# A nanobody against a metagenomic tail protein

The target, a tail protein from metagenomes, or possibly one domain of it: MPGETDQVKWRGVRPIYGIRGVWPAIDAVRVEAWKSAVGVAIETIYTVPANKKLFIASCFISSRLSANAACYGQVIVTDSGAVVKVYPYIHEYEIAGQMATGMYYMPALEAEAGWLVKVKSSHADLIATGIIHGWLEDA

The starting nanobody, numbered sequentially along its chain: QVQLQESGGGLVEAGGSLRLSCLGSGLTDSVFFLGWFRQAPGKEREFVASITLRDDSTNYADSVKGRFTISRDNAKNTVYLQMSSLKPEDTAVYYCAGDPLYTEFVWGQGTQVTVSS

Co-folded model of the target and the binder:
Amino acid sequence: MPGETDQVKWRGVRPIYGIRGVWPAIDAVRVEAWKSAVGVAIETIYTVPANKKLFIASCFISSRLSANAACYGQVIVTDSGAVVKVYPYIHEYEIAGQMATGMYYMPALEAEAGWLVKVKSSHADLIATGIIHGWLEDA
Amino acid sequence: QVQLQESGGGLVEAGGSLRLSCLGSGLTDSVFFLGWFRQAPGKEREFVASITLRDDSTNYADSVKGRFTISRDNAKNTVYLQMSSLKPEDTAVYYCAGDPLYTEFVWGQGTQVTVSS
């Protein structure tokens, strides 16, 4: 077997450089975006620009449920044809009130050019505000 | 794949009653609710009523509370919307809607309800 060169692991690749989504590229553009889905609704939080890739570092839902009801808020990522590719976060509710819940991702979740990040609310008494933080890099 | 088919629409006089049916196929444990939306000409589609499949709890838009009742026949995977005290303002295309987790809402093709004065 030629070339079991253990040194290739350390010589040619910095720990962050070989893995996208751990740290933004030097010219990355910050993304902070939110949108509310009021009642039974789905709304677009963010559309990934042409020739870019979105890295989602965190996804949160800030919610208000005005009456006790079994329901949920959810963030999904679809392509331009509404086919779901990633579903970053869901939270179920039952008791009226306000809360914020979410997740961080390491490495960040990836969304391709033209994809849509959306927030979904399942109940007339629910307001679900989907909130993402992340960055754009060239595709 | 969840598929929804509405039936029962038609023409009815104000003050009258009508029952819409929605037959669901491909319903999975991940479907959270079935329900009804409506869209009048030139208006946005609006929520009417839903029934949560896990516990049969119901939810209604304020504009239809006390006049419309949503119910479900589990043996036939059918959801009903019983409409009473109908008003001309209820005239719309009524859509059955399903809410599978992790994806977009699923829609039926719609059934016309026309309330004459």

Every structure and binding effect here was predicted, and none was measured.

## CDR3 and the surrounding loops

With N59I, Y102I and T103L in the binder, its predicted hold on the target loosened. I59 still touched target H123, and L103 added contact with target V84. Both CDR3 replacements kept their backbone hydrogen bonds, but I102 reached target Y87 without reaching I90, as the tyrosine had. That loss may have contributed, and we kept the starting sequence as the working design.

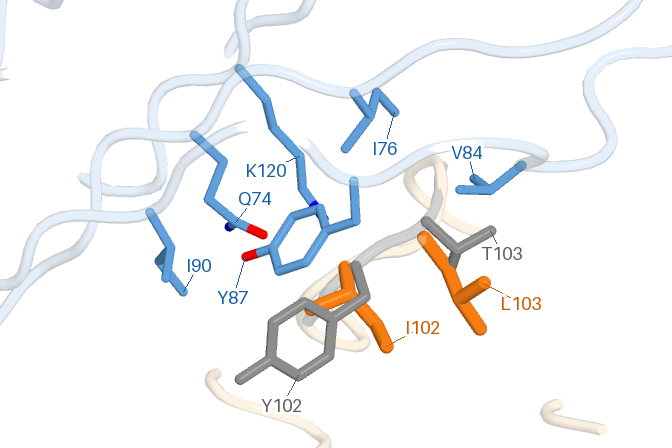
Y102I and T103L near target Q74, V84, Y87, I90 and K120, with old side chains gray, new ones orange and target residues blue. Only one of the repeated predictions is pictured each time, with dashes for its possible hydrogen bonds; the text goes by what most predictions agree on, which may be fewer bonds.

In silico, the affinity of the P100G, F105M variant fell far below that of the working design. Binder P100 had made a backbone hydrogen bond to target K120, while F105 lay against target V40, A41, I42 and K120. The variant could not be placed reliably, so we could only suspect the flexibility of glycine or the missing ring.

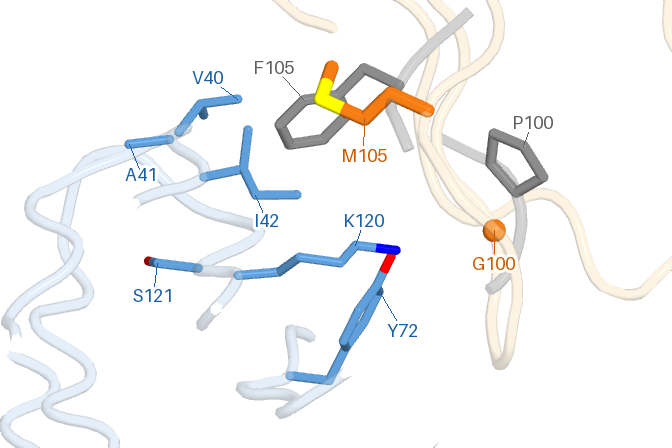
F105M and P100G near target V40, A41, I42 and K120.

For F32L, F33Y and F105Y together, the computed verdict was much weaker binding. In CDR1, F32 had covered target A70, C71, Y72 and S122, and F33 had met target V40 and S122. Leucine removed a ring and the tyrosines added hydroxyls, but without a trustworthy model we could not tell which mattered.

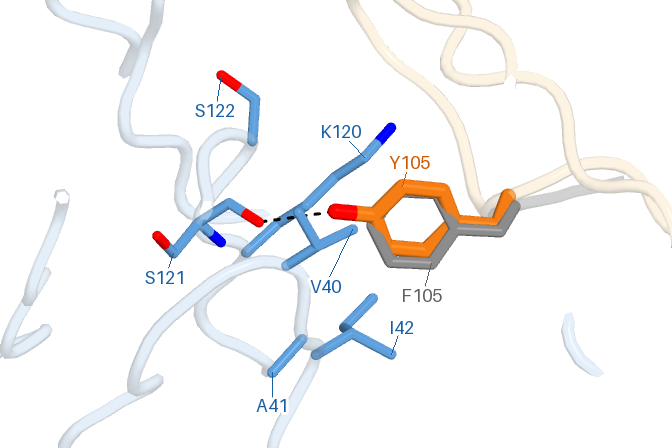
F105Y beside target V40, A41, I42 and K120.

For F32Y with F105H, predicted binding was also far lower, and the binder's position uncertain. Both mutations kept a ring but made it more polar, which may have suited the largely nonpolar contacts around target Y72 and I42 poorly.

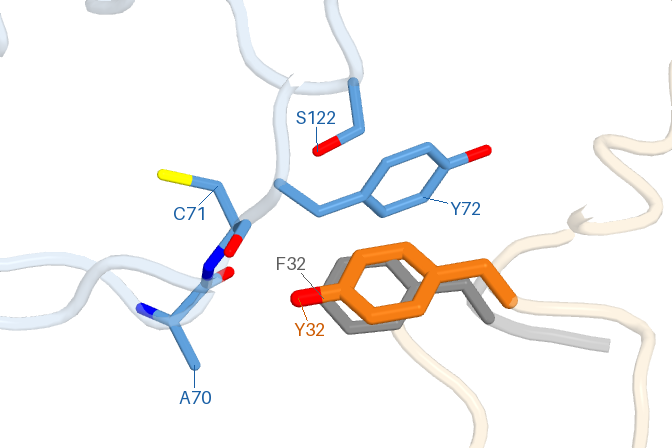
F32Y beside target A70, C71, Y72 and S122.

## The contacts around target K120 and Y72

With T103S alone, the modelled grip tightened, and this became the working design. Serine kept the backbone hydrogen bond to target K120, while binder F105 lost touch with target V40. The contacts did not explain the gain, though shedding threonine's methyl group may have eased the loop's fit.

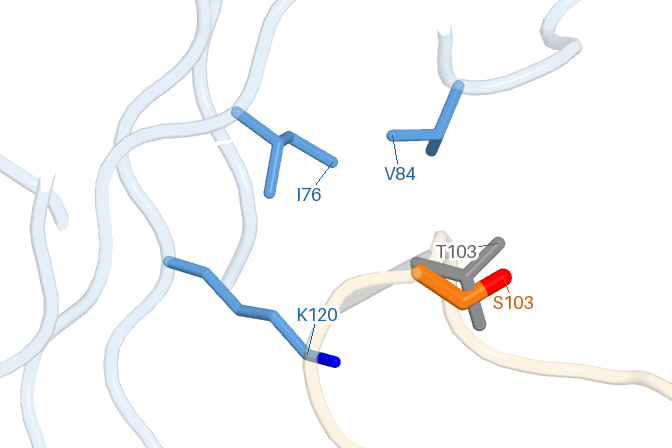
T103S near target I76, V84 and K120.

The F32H, T52S variant's computed affinity declined relative to that new working design. Position 52 in CDR2 had no consistent partner before or after. H32 retained target Y72 but gave up C71 and S122, which suggested that a smaller, polar ring covered this patch less well, even though binder F105 regained target V40.

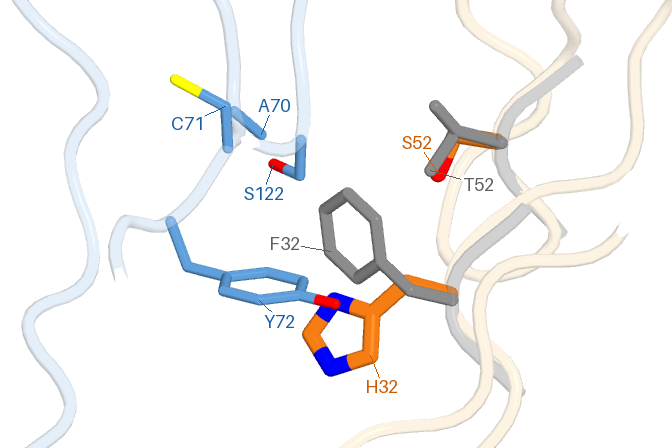
F32H and T52S near target A70, C71, Y72 and S122.

For D99Y, P100Y and F105I, the prediction was sharply weakened binding, with no dependable arrangement of the complex. Binder D99 had hydrogen-bonded to target Y72 and formed a salt bridge with target K120. Tyrosine could not supply that charge, but the design also gave up a rigid proline and the ring beside target I42, so the cause stayed open.

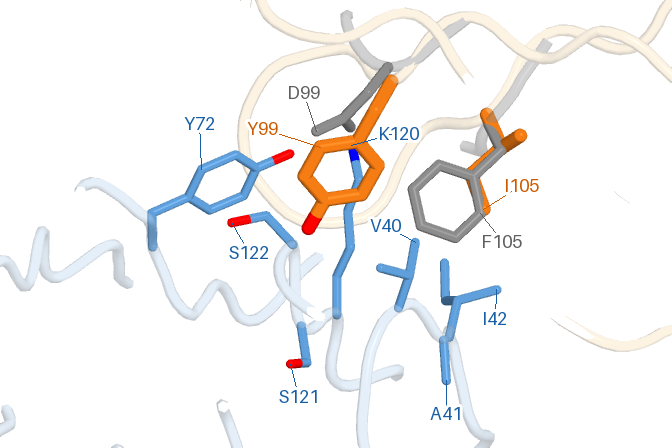
F105I and D99Y laid onto the earlier design's pose, near target I42, Y72 and K120.

## The surfaces at target D125 and Q74

For N59K with Y102H, predicted binding was higher, and we carried both forward. Like the asparagine, K59 touched target H123 and A124, but its long, positive side chain also formed a salt bridge with target D125. H102 lost target I90, kept Y87, and added a side-chain hydrogen bond to target Q74 alongside the backbone one. Either new polar interaction could have helped.

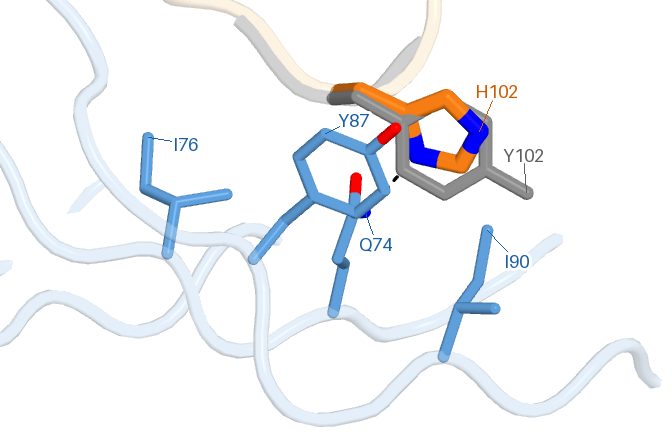
Y102H among target Q74, I76, Y87 and I90.

With D99E, H102W and E104P, the predicted hold loosened greatly, and no reliable pose emerged. Glutamate kept the charge facing target K120 but lengthened its reach. Tryptophan replaced the histidine bonded to target Q74, and proline removed the acid that had paired with target K118. Any of these might have disrupted the loop.

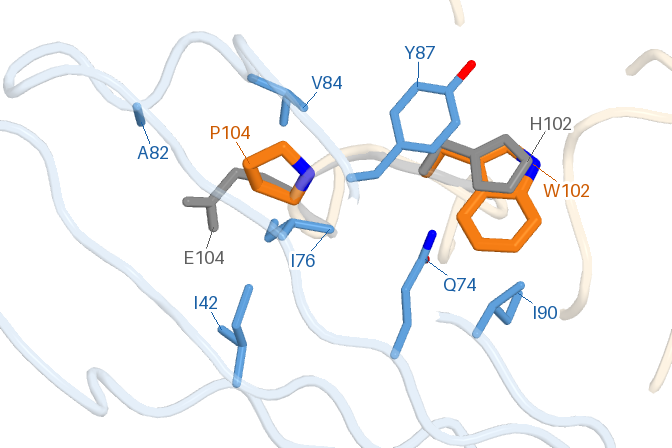
H102W and E104P laid onto the earlier design's pose, near target Q74, A82 and Y87.

In silico, the F33D, L101V, H102W variant dropped far below the working design. V101 still met target Y72. W102 spread across target Q74, I76, Y87, Y89 and I90, but lost the side-chain hydrogen bond. D33 left target V40 and only grazed S122, while binder F32 and F47 lost target S122 and V40, respectively. A charge beside nonpolar V40 may have been costly; broader contact at position 102 did not rescue the design.

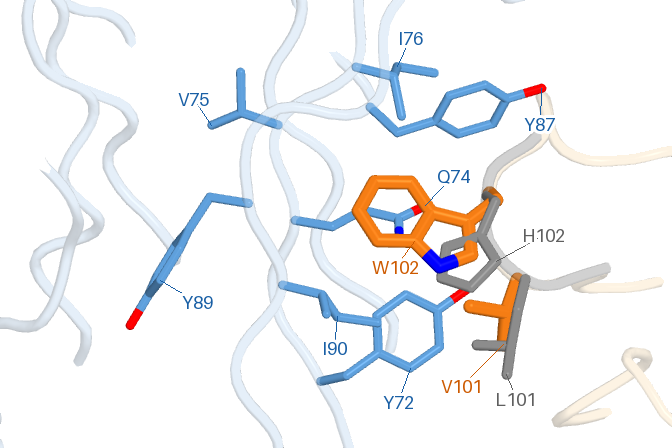
H102W and L101V near target Y72, Q74, I76, Y87, Y89 and I90.

## CDR1, CDR2 and the middle of CDR3

For F33A, L101P and S103D, the computed verdict was improved binding, and all three entered the working design. A33 made no lasting target contact, so the ring there had been dispensable in this combination. P101 still rested on target Y72, and D103 kept the backbone bond to target K120, while binder R54 lost its salt bridge with target E92. The contacts offered no clear explanation, although proline may have stiffened the loop usefully.

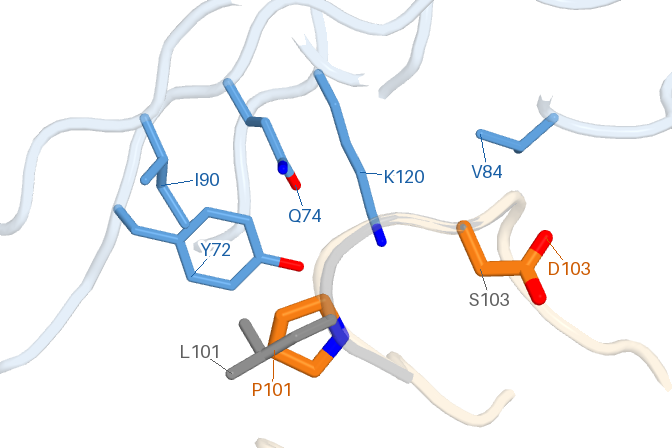
L101P and S103D near target Y72, Q74, V84 and K120.

For D29P, T52I and D55N, predicted binding was roughly steady, so the working design stood. Binder positions 29 and 55 had no regular target contact either way. Isoleucine settled against target A70, which threonine had only brushed, without an evident benefit.

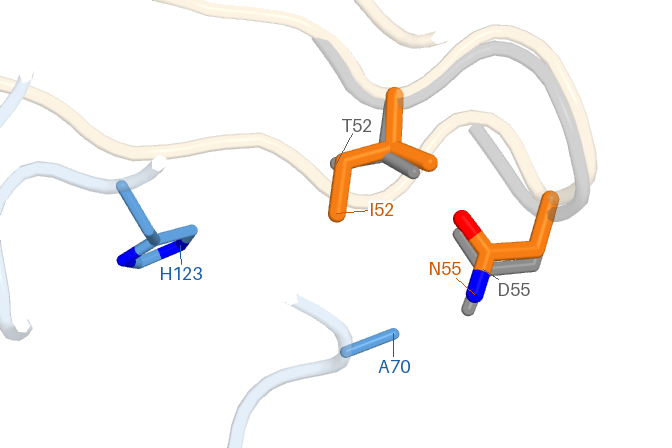
T52I and D55N near target A70 and H123.

With just D29P and T52I, the modelled hold was again about the same as the working design's, and we kept neither. I52 again met target A70, and P29 still had no partner. Comparing these two variants suggested that the charge at binder position 55 mattered little.

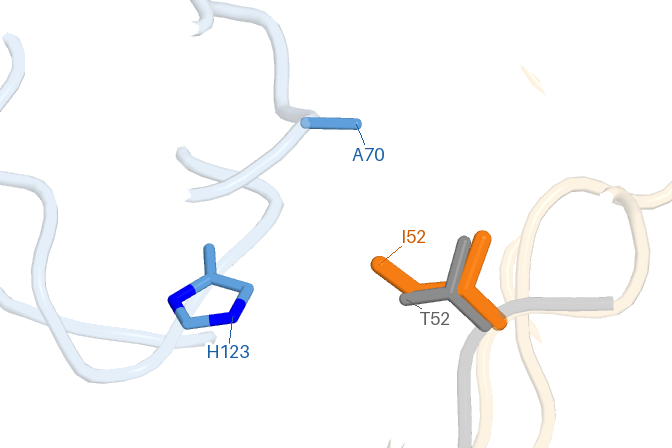
T52I near target A70 and H123.

## The polar contacts of CDR3 and CDR2

The D99Q, H102Y, D103Y variant's affinity declined steeply in silico, and its placement was unresolved. Glutamine removed the charge paired with target K120. Tyrosines replaced the histidine bonded to target Q74 and the short side chain at 103, so lost polar interactions and crowding were both plausible causes.

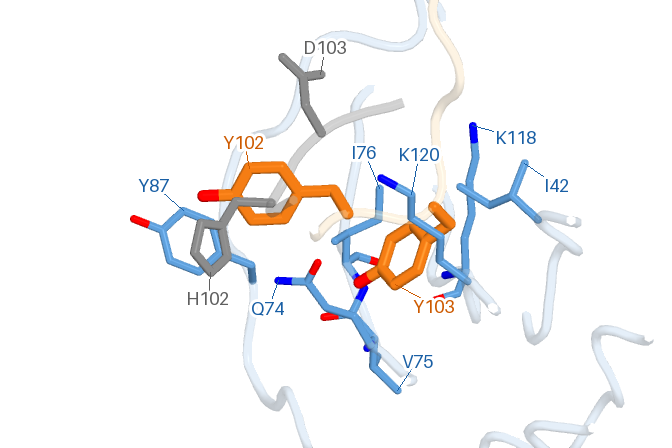
D103Y and H102Y laid onto the earlier design's pose, near target Q74, Y87, K118 and K120.

For K59N with H102Y, which restored two starting residues, the prediction was much weaker binding. N59 touched only target H123, losing A124 and the salt bridge to D125. Y102 lay against target Q74, Y87 and I90 and kept its backbone bond, but lacked histidine's side-chain bond to Q74. This supported the value of K59 and H102 as a pair, without separating their contributions.

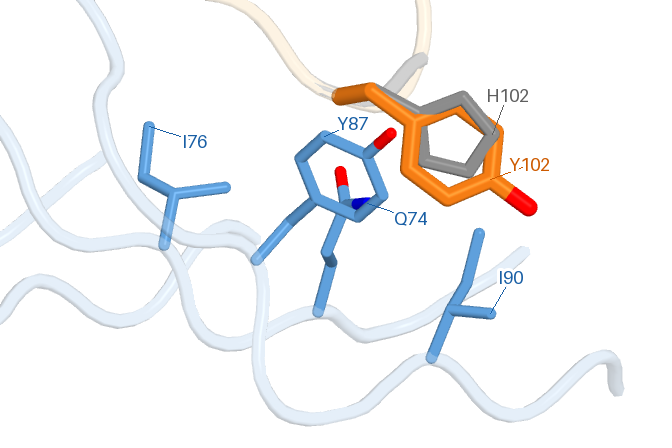
H102Y among target Q74, I76, Y87 and I90.

## The whole interface

The best design carried F33A, N59K, L101P, Y102H and T103D, the last by way of serine. It was predicted to bind far better than the start, with a confidently modelled interface.

Its sequence: QVQLQESGGGLVEAGGSLRLSCLGSGLTDSVFALGWFRQAPGKEREFVASITLRDDSTKYADSVKGRFTISRDNAKNTVYLQMSSLKPEDTAVYYCAGDPPHDEFVWGQGTQVTVSS

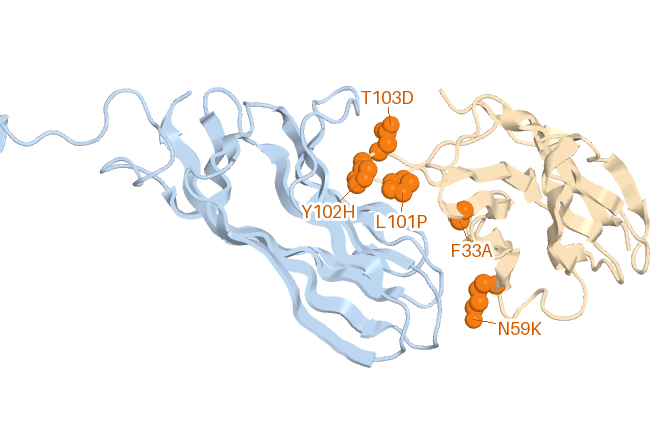
The final complex, with the target pale blue, the binder pale orange and side chains that differ from the start as orange spheres.

So what did this target want? The predictions favored a CDR3 whose backbone hydrogen-bonded to target K120 and Q74, with acids at binder positions 99 and 104 facing target K120 and K118. They favored phenylalanine at 32, against target A70 to Y72, and at 105, against target V40 to I42. The binder's framework residues F37 and F47, never varied, also covered target V40.

The predictions further favored lysine at 59 for target D125 together with histidine at 102 for target Q74, and a short side chain, serine or aspartate, at 103. The best design also had prolines at 100 and 101 and alanine at 33.

The main things to avoid were replacements of binder F32, D99 or F105, and tryptophan at 102. Every design with such a change was predicted to bind worse, although each carried other mutations too. Extra nonpolar contact, whether from position 52, 102 or 103, never came with a predicted gain.